Biochemist: The target is a BLUF domain-containing protein from Sphingomonadales: MLQIVYISTATGTVDTAAILTTSRRNNARDGLTGLLYTNGKRFLQVLEGDIANVERALGRIDADPRHRAMVVLSSRDVNAREFGGWAMAERVAGDDGDAFVARVRALVAQASPSVRATFDGFVQLHRAA

The starting antibody Fv, with heavy (HC) and light (LC) chains each numbered sequentially, is: VH: EVQLVESGGGLVQPGGSLRLSCAASGFTVSGYQMHWVRQAPGKGLEWVGLIDLEDLILIYDPKFQDRATISADNSKNTAYLQMNSLRAEDTAVYYCARFHKGKFDYWGQGTLVTVSS VL: DIQMTQSPSSLSASVGDRVTITCRASRDVFIFLNWYQQKPGKAPKVLIYYADILAEGVPSRFSGSGSGTDYTLTISSLQPEDFATYYCLQRLLSPYTFGQGTKVEIK

Modelled complex:
Amino acid sequence: MLQIVYISTATGTVDTAAILTTSRRNNARDGLTGLLYTNGKRFLQVLEGDIANVERALGRIDADPRHRAMVVLSSRDVNAREFGGWAMAERVAGDDGDAFVARVRALVAQASPSVRATFDGFVQLHRAA
Amino acid sequence: EVQLVESGGGLVQPGGSLRLSCAASGFTVSGYQMHWVRQAPGKGLEWVGLIDLEDLILIYDPKFQDRATISADNSKNTAYLQMNSLRAEDTAVYYCARFHKGKFDYWGQGTLVTVSS
Amino acid sequence: DIQMTQSPSSLSASVGDRVTITCRASRDVFIFLNWYQQKPGKAPKVLIYYADILAEGVPSRFSGSGSGTDYTLTISSLQPEDFATYYCLQRLLSPYTFGQGTKVEIK
Repeated sequence: MLQIVYISTATGTVDTAAILTTSRRNNARDGLTGLLYTNGKRFLQVLEGDIANVERALGRIDADPRHRAMVVLSSRDVNAREFGGWAMAERVAGDDGDAFVARVRALVAQASPSVRATFDGFVQLHRAA
Repeated sequence: EVQLVESGGGLVQPGGSLRLSCAASGFTVSGYQMHWVRQAPGKGLEWVGLIDLEDLILIYDPKFQDRATISADNSKNTAYLQMNSLRAEDTAVYYCARFHKGKFDYWGQGTLVTVSS
Repeated sequence: DIQMTQSPSSLSASVGDRVTITCRASRDVFIFLNWYQQKPGKAPKVLIYYADILAEGVPSRFSGSGSGTDYTLTISSLQPEDFATYYCLQRLLSPYTFGQGTKVEIK
């Protein structure tokens, strides 16, 4: 199955609770699991499941006018779900967010220096908000 | 009327440096991903890297990571590519391109860099 | 890095011909596949994005298809202005990579 880590930025004010409700419904229907780490403007997301369903979800997210600048940080084939048990779980800064960020940092550790630096800068901007 | 204009190309000796500019009009550089793409004479297109000034995204093709610097100056509405330690294989036309909604929707005319002794 | 291989490298065709160009990725790139047209001395111009969506102002004789690793650009009836070099691009993962190009020439 495919695991994708990506970042994006909202083009305006977004309702995080509404996003989670829709994501949980769509992900449960499509057999997708994942985590969302957000401050309401910037989004770090993990999405995992069958290749065709992950592809469809990514296409909807990239085309969504409520988001800009989607950048995929990691794309891996995985044998088992690493974020399983949730259709979509939310993390926010100052909760379990540090543990989630540490897990994602490990996933992008194999990426290029500039991709890793982009991830670190995104986390820094997220916490400063 | 979106427009991108590259400048700063020219003849440089191996080991030299150049700073290329991409002046934008009709939009604000900080609101978009700005990419650099190059093309050696008679060859295909090669992606160099990108900057998103608003979100502090800065990503390079790893083969340029240690000798290229992409930056932008919002007050001049201009993106930049600094290349150091130039080699003969860096001879190319360098394009800047705006990325929006899944595509490079606008490109500059390109600026030629020739690295020759 | 994701390698993009275009086929053929060049072709000759007459006005009115149906032309197909293929692009193969070394791994799945899903919908993150673009097609660009480039005329000599000019910057590239986007034709197709998200694998099969026609860019604004591009004639309907151009179409894109494919998924996974195999993608096709089709020109249903070649016009004089279509003689150019065509590139596919994957934008799933950095570094973003182009195919080597396909030159379409007049017969």

Structural biologist: Every structure and outcome here comes from computational prediction, and none has been confirmed by experiment.

Biochemist: The first step makes LC Arg27→Asp and LC Tyr50→Trp. What happens?

Structural biologist: Arg27, in CDR-L1, hydrogen-bonds to target Ser75, while Tyr50, in CDR-L2, bonds to target Asp62 through both side chain and backbone. The variant ranks lower than the start. Asp27, probably too short, makes no lasting contact. Trp50 keeps a bond to Asp62 and reaches target Ala63, but loses the backbone bond.

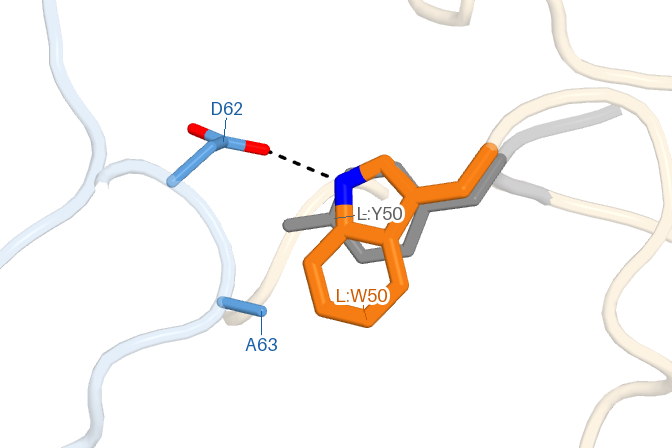
LC Tyr50→Trp beside target Asp62 and Ala63, with the old side chain gray, the new one orange and target residues blue. Throughout, dashed lines are the polar contacts of just the one model drawn; some don't hold up in repeat predictions, and the text doesn't count them.

Biochemist: What about HC Asp55→Asn with HC Ile57→Val, in CDR-H2?

Structural biologist: Asp55 hydrogen-bonds to target Thr9 and forms salt bridges with target Arg42 and Arg68. Ile57 rests against target Ile7, Val71 and Thr118. This pair scores below the start. Neutral Asn55 keeps Thr9 but loses the bridges, and Val57 retains only Thr118. Either loss could be responsible.

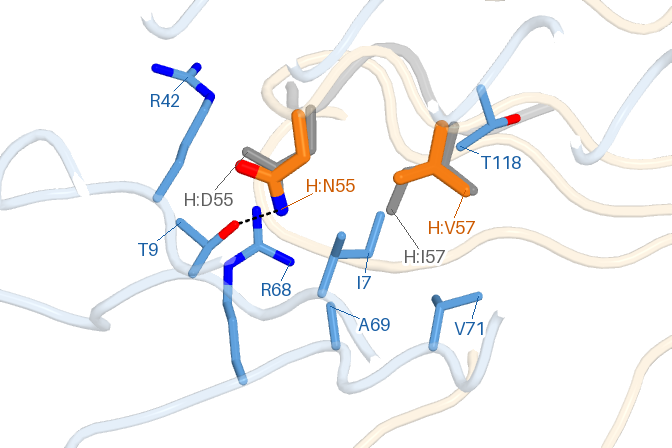
HC Asp55→Asn and Ile57→Val near target Thr9, Arg42, Arg68, Val71 and Thr118.

Biochemist: And HC Ile59→Leu with LC Arg27→Tyr?

Structural biologist: Ile59, in CDR-H2, lies against target Val115 and Thr118, and Arg27 has its bond to target Ser75. The result is inferior by the score. Leu59 trades Thr118 for target Ser114, Tyr27 still bonds to Ser75, and HC Tyr60 and Gln65 gain contacts. These changes don't readily explain the drop, though leucine's different branching may fit less well.

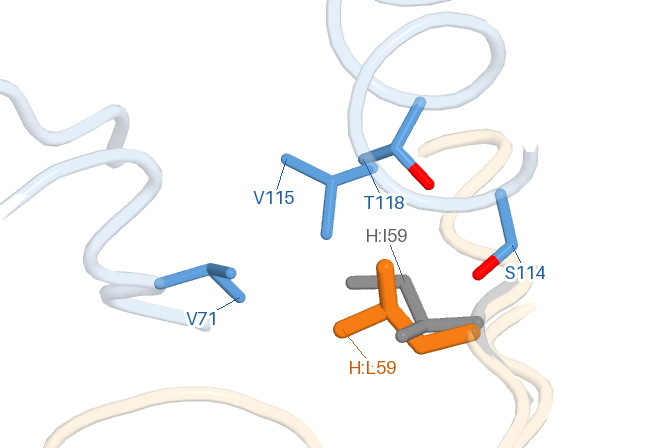
HC Ile59→Leu among target Val71, Ser114, Val115 and Thr118.

Biochemist: How do HC Asp52→Tyr and HC Asp55→Ser fare?

Structural biologist: Both CDR-H2 aspartates pair with target Arg68, and Asp55 also engages target Arg42 and Thr9. The variant ranks far lower, and the start stays in place. No reliable binding arrangement emerges. Removing both charges while adding a bulky ring plausibly leaves Arg68 poorly accommodated.

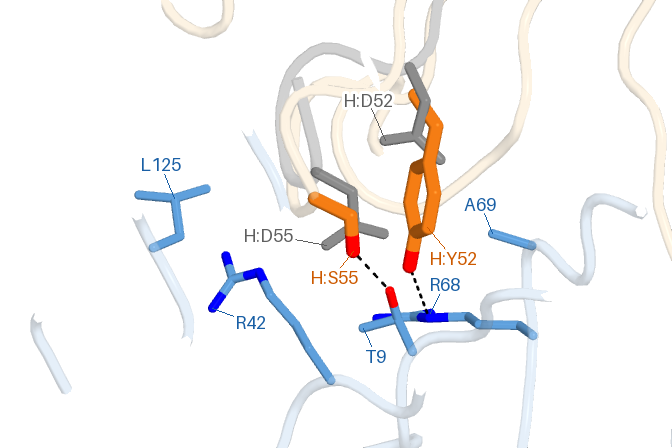
HC Asp52→Tyr and Asp55→Ser near target Thr9, Arg42 and Arg68.

Biochemist: What comes of HC Asp55→Ala with HC Leu56→Gly?

Structural biologist: Asp55 has those same polar partners, and neighboring Leu56 touches target Leu125. This variant scores above the start and becomes the best design so far, keeping both mutations. Ala55 makes a backbone hydrogen bond to target Arg42, Gly56 only grazes the surface, and HC Ile57 gains target Ala69, although LC Tyr50 loses its backbone bond to target Asp62. Smaller residues and glycine's flexibility may let the loop settle better. The salt bridges of Asp55 are dispensable in this combination.

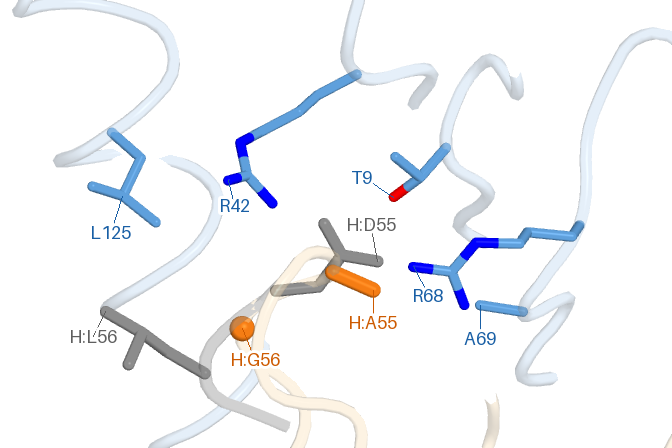
HC Asp55→Ala and Leu56→Gly near target Arg42, Arg68, Ala69 and Leu125.

Biochemist: What do HC Ile57→Pro and HC Leu58→Asn do?

Structural biologist: Ile57 now sits against target Ala69, Val71 and Thr118, while Leu58 makes a backbone hydrogen bond to Thr118. The pair is far inferior by the score to the best design so far. The placement becomes too uncertain to read contacts. Proline restricts the backbone and lacks an amide hydrogen, so it may distort this stretch, but Asn58 could also contribute.

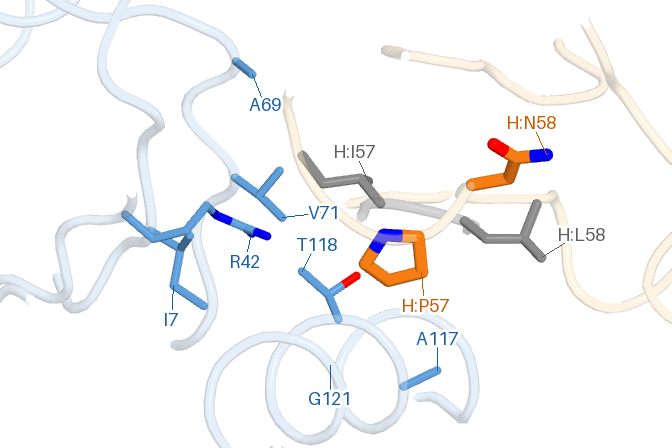
HC Ile57→Pro and Leu58→Asn near target Ala69, Val71 and Thr118.

Biochemist: Take HC Leu58→Tyr with LC Tyr96→Phe.

Structural biologist: Leu58 supplies that backbone bond to target Thr118, and Tyr96, in CDR-L3, just brushes target Val71. Together they rank lower. Tyr58 loses the bond, Phe96 has no persistent contact, and HC Ile57 loses target Ala69. A slight displacement of CDR-H2 could account for this.

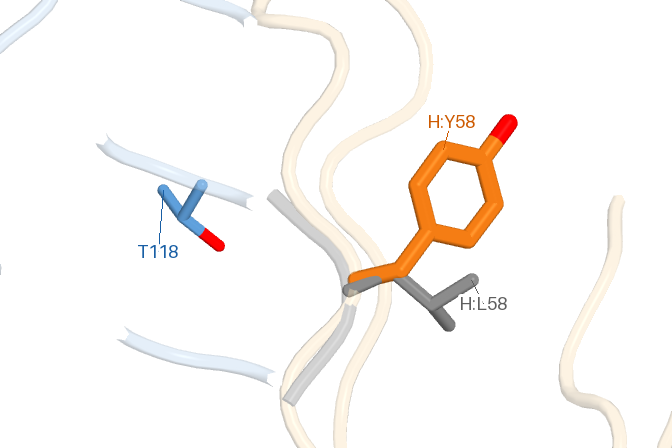
HC Leu58→Tyr beside target Thr118.

Biochemist: How about HC Gln33→Met with LC Ile53→Thr?

Structural biologist: Gln33, in CDR-H1, only skims target residues Arg68 through Val71, and Ile53, in CDR-L2, has no consistent contact. The variant ranks far higher, so both mutations join the best design so far. Met33 settles against target Ala69, while Thr53 still makes no stable contact. A flexible, nonpolar side chain probably suits that greasy patch better than an amide, though neither mutation is tested alone.

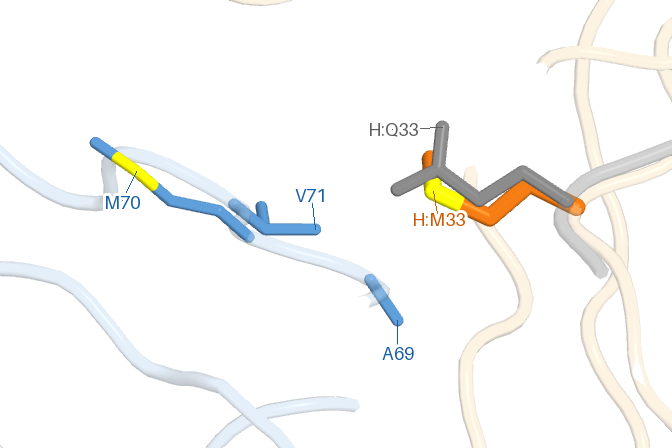
HC Gln33→Met beside target Ala69, Met70 and Val71.

Biochemist: What follows from HC Ile57→Val and HC Ile59→Val?

Structural biologist: Ile57 covers target Ala69, Val71 and Thr118, and Ile59 meets target Val115. This variant scores far below the best design so far. Val57 loses Ala69, and Val59 makes only glancing contact. Each is a carbon shorter, which likely leaves the hydrophobic surface underfilled.

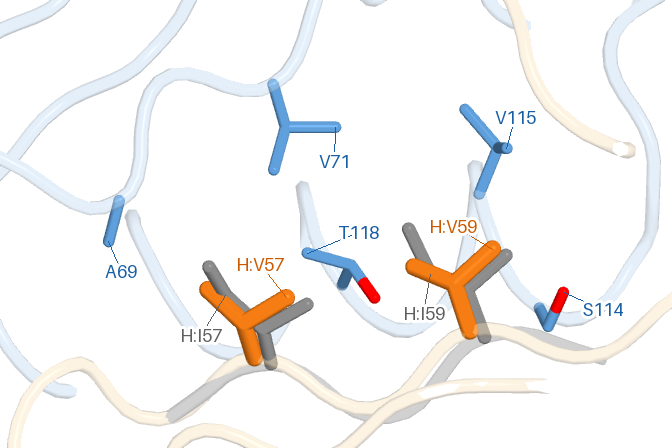
HC Ile57→Val and Ile59→Val near target Ala69, Val71, Val115 and Thr118.

Biochemist: And HC Ala55→Pro with HC Leu58→Phe?

Structural biologist: Ala55 and Leu58 make backbone hydrogen bonds to target Arg42 and Thr118, respectively. By the score, the pair is far inferior. Yet both bonds survive, and HC Glu54 gains a salt bridge to target Lys41. The contacts don't explain this result; strain within the loop is only a guess.

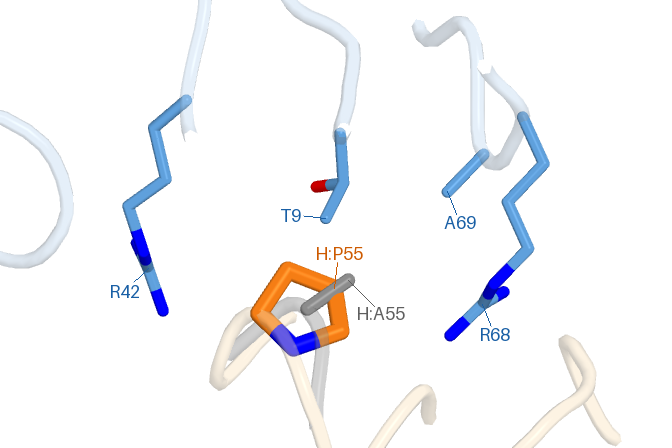
HC Ala55→Pro near target Thr9, Arg42, Arg68 and Ala69.

Biochemist: Where do HC Met33→Phe and HC Ala55→Ser land?

Structural biologist: Met33 rests on target Ala69, and Ala55 has its backbone bond to target Arg42. They rank far lower, with no dependable model of the complex. A rigid ring may not fit where methionine can bend, although serine's share is unknown.

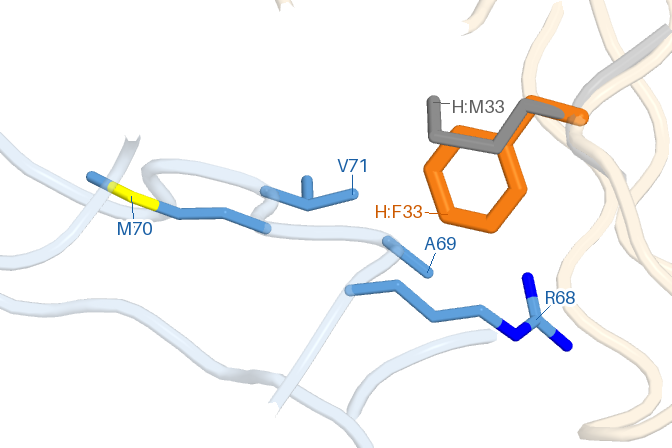
HC Met33→Phe, with the variant laid onto the earlier design's pose, near target Arg68, Ala69, Met70 and Val71.

Biochemist: What about HC Ile57→Thr with HC Ile59→Leu?

Structural biologist: Ile57 spans target Ala69, Val71 and Thr118, with Ile59 on target Val115. The variant scores below the best design so far. Thr57 holds only Thr118. Leu59 keeps Val115 and adds target Val71 and Ser114, and LC Tyr50 regains its backbone bond to target Asp62. Those gains apparently can't offset a smaller, more polar residue at 57.

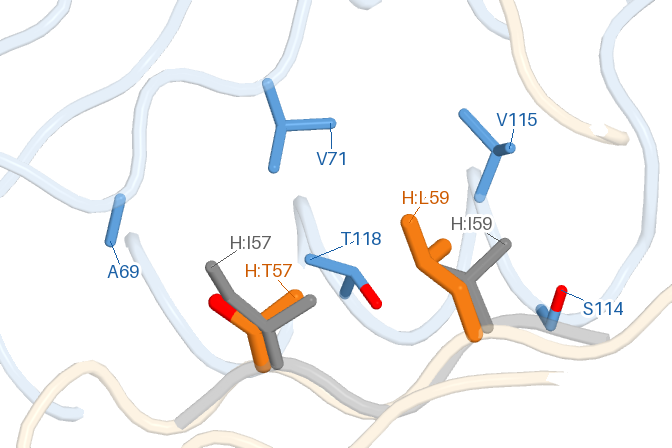
HC Ile57→Thr and Ile59→Leu near target Ala69, Val71, Ser114, Val115 and Thr118.

Biochemist: Consider HC Gly56→Ile with HC Ile59→Arg.

Structural biologist: Gly56 lightly touches target Arg42 and Thr118, while Ile59 leans on target Val115. The outcome is far inferior by the score. Ile56 contacts Arg42 and target Leu125, but Arg59 only grazes target Leu73. HC Leu58, Tyr60 and Gln65 lose their hydrogen bonds to target Thr118 and Ser114. Bulk at 56, or charge in a nonpolar site, may push this edge off the target's helix.

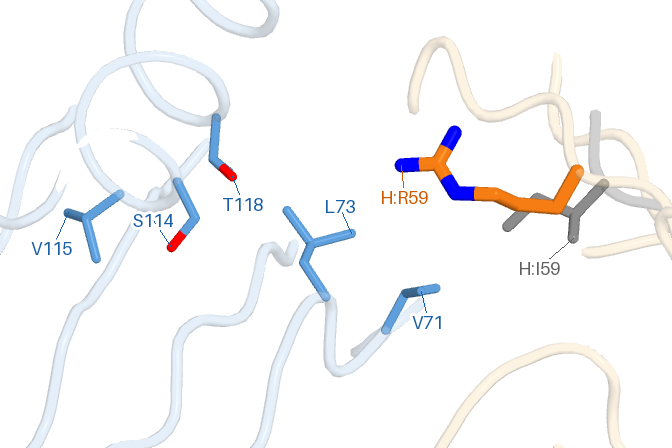
HC Ile59→Arg among target Val71, Leu73, Ser114, Val115 and Thr118.

Biochemist: What happens with HC Ala55→Tyr and LC Arg91→His?

Structural biologist: Ala55 bonds through the backbone to target Arg42, and Arg91, in CDR-L3, forms a salt bridge with target Asp62. The variant ranks lower, and the antibody docks differently. Tyr55 now meets target Arg29, Asp30 and Arg56, while His91 hydrogen-bonds to target Glu55. Crowding at 55 or loss of the bridge may disfavor the earlier arrangement.

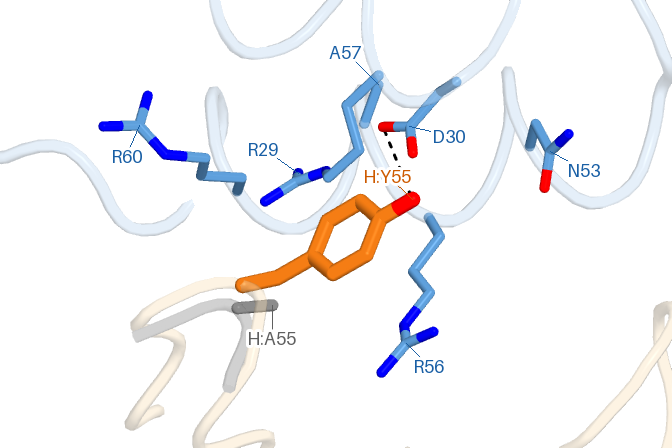
HC Ala55→Tyr, with the old binder laid onto the new pose, near target Arg29, Asp30 and Arg56.

Biochemist: Which design is best overall?

Structural biologist: The one carrying HC Gln33→Met, Asp55→Ala and Leu56→Gly, plus LC Ile53→Thr. It ranks far higher than the start, with a confidently predicted interface: VH: EVQLVESGGGLVQPGGSLRLSCAASGFTVSGYMMHWVRQAPGKGLEWVGLIDLEAGILIYDPKFQDRATISADNSKNTAYLQMNSLRAEDTAVYYCARFHKGKFDYWGQGTLVTVSS VL: DIQMTQSPSSLSASVGDRVTITCRASRDVFIFLNWYQQKPGKAPKVLIYYADTLAEGVPSRFSGSGSGTDYTLTISSLQPEDFATYYCLQRLLSPYTFGQGTKVEIK

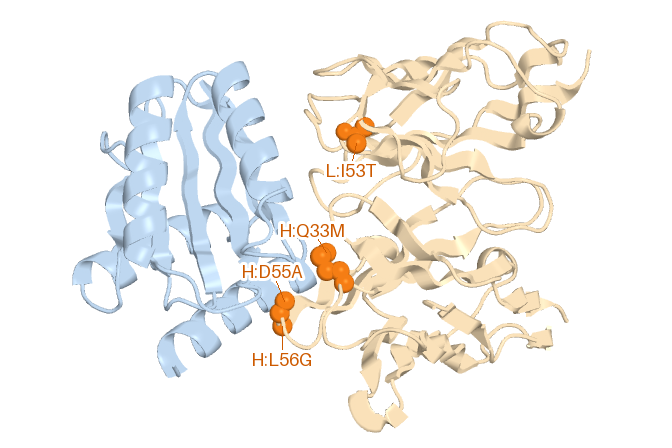
The final complex, with the target pale blue, the binder pale orange and side chains that differ from the start as orange spheres.

Biochemist: So what does this target want from a binder?

Structural biologist: The predictions favor close nonpolar contact with target Ala69, Val71, Val115 and Thr118, supplied by flexible HC Met33 and isoleucines at HC 57 and 59. They favor the small Ala55 and Gly56 pair in HC, with backbone bonds from Glu54 and Ala55 to target Arg42. HC Leu58, Tyr60 and Gln65 hydrogen-bond along the helix bearing target Ser114 and Thr118.

The modelled salt bridges join acidic HC Asp52 to target Arg68 and basic LC Arg91 to target Asp62, which also bonds to LC Tyr50. LC Arg27 reaches target Ser75. Hydrophobic LC Phe30, Ile31 and Phe32 cover the target's helix from Glu55 to Asp62, and LC Leu92 and Leu93 meet target Val72, though these five are never varied.

Because mutations come in pairs, individual blame remains an inference. Still, the predictions argue against shortening HC 57 or 59, adding polarity or charge there, putting proline in CDR-H2, placing aromatic rings at HC 33, 55 or 58, and removing the charge at HC 52 or LC 91.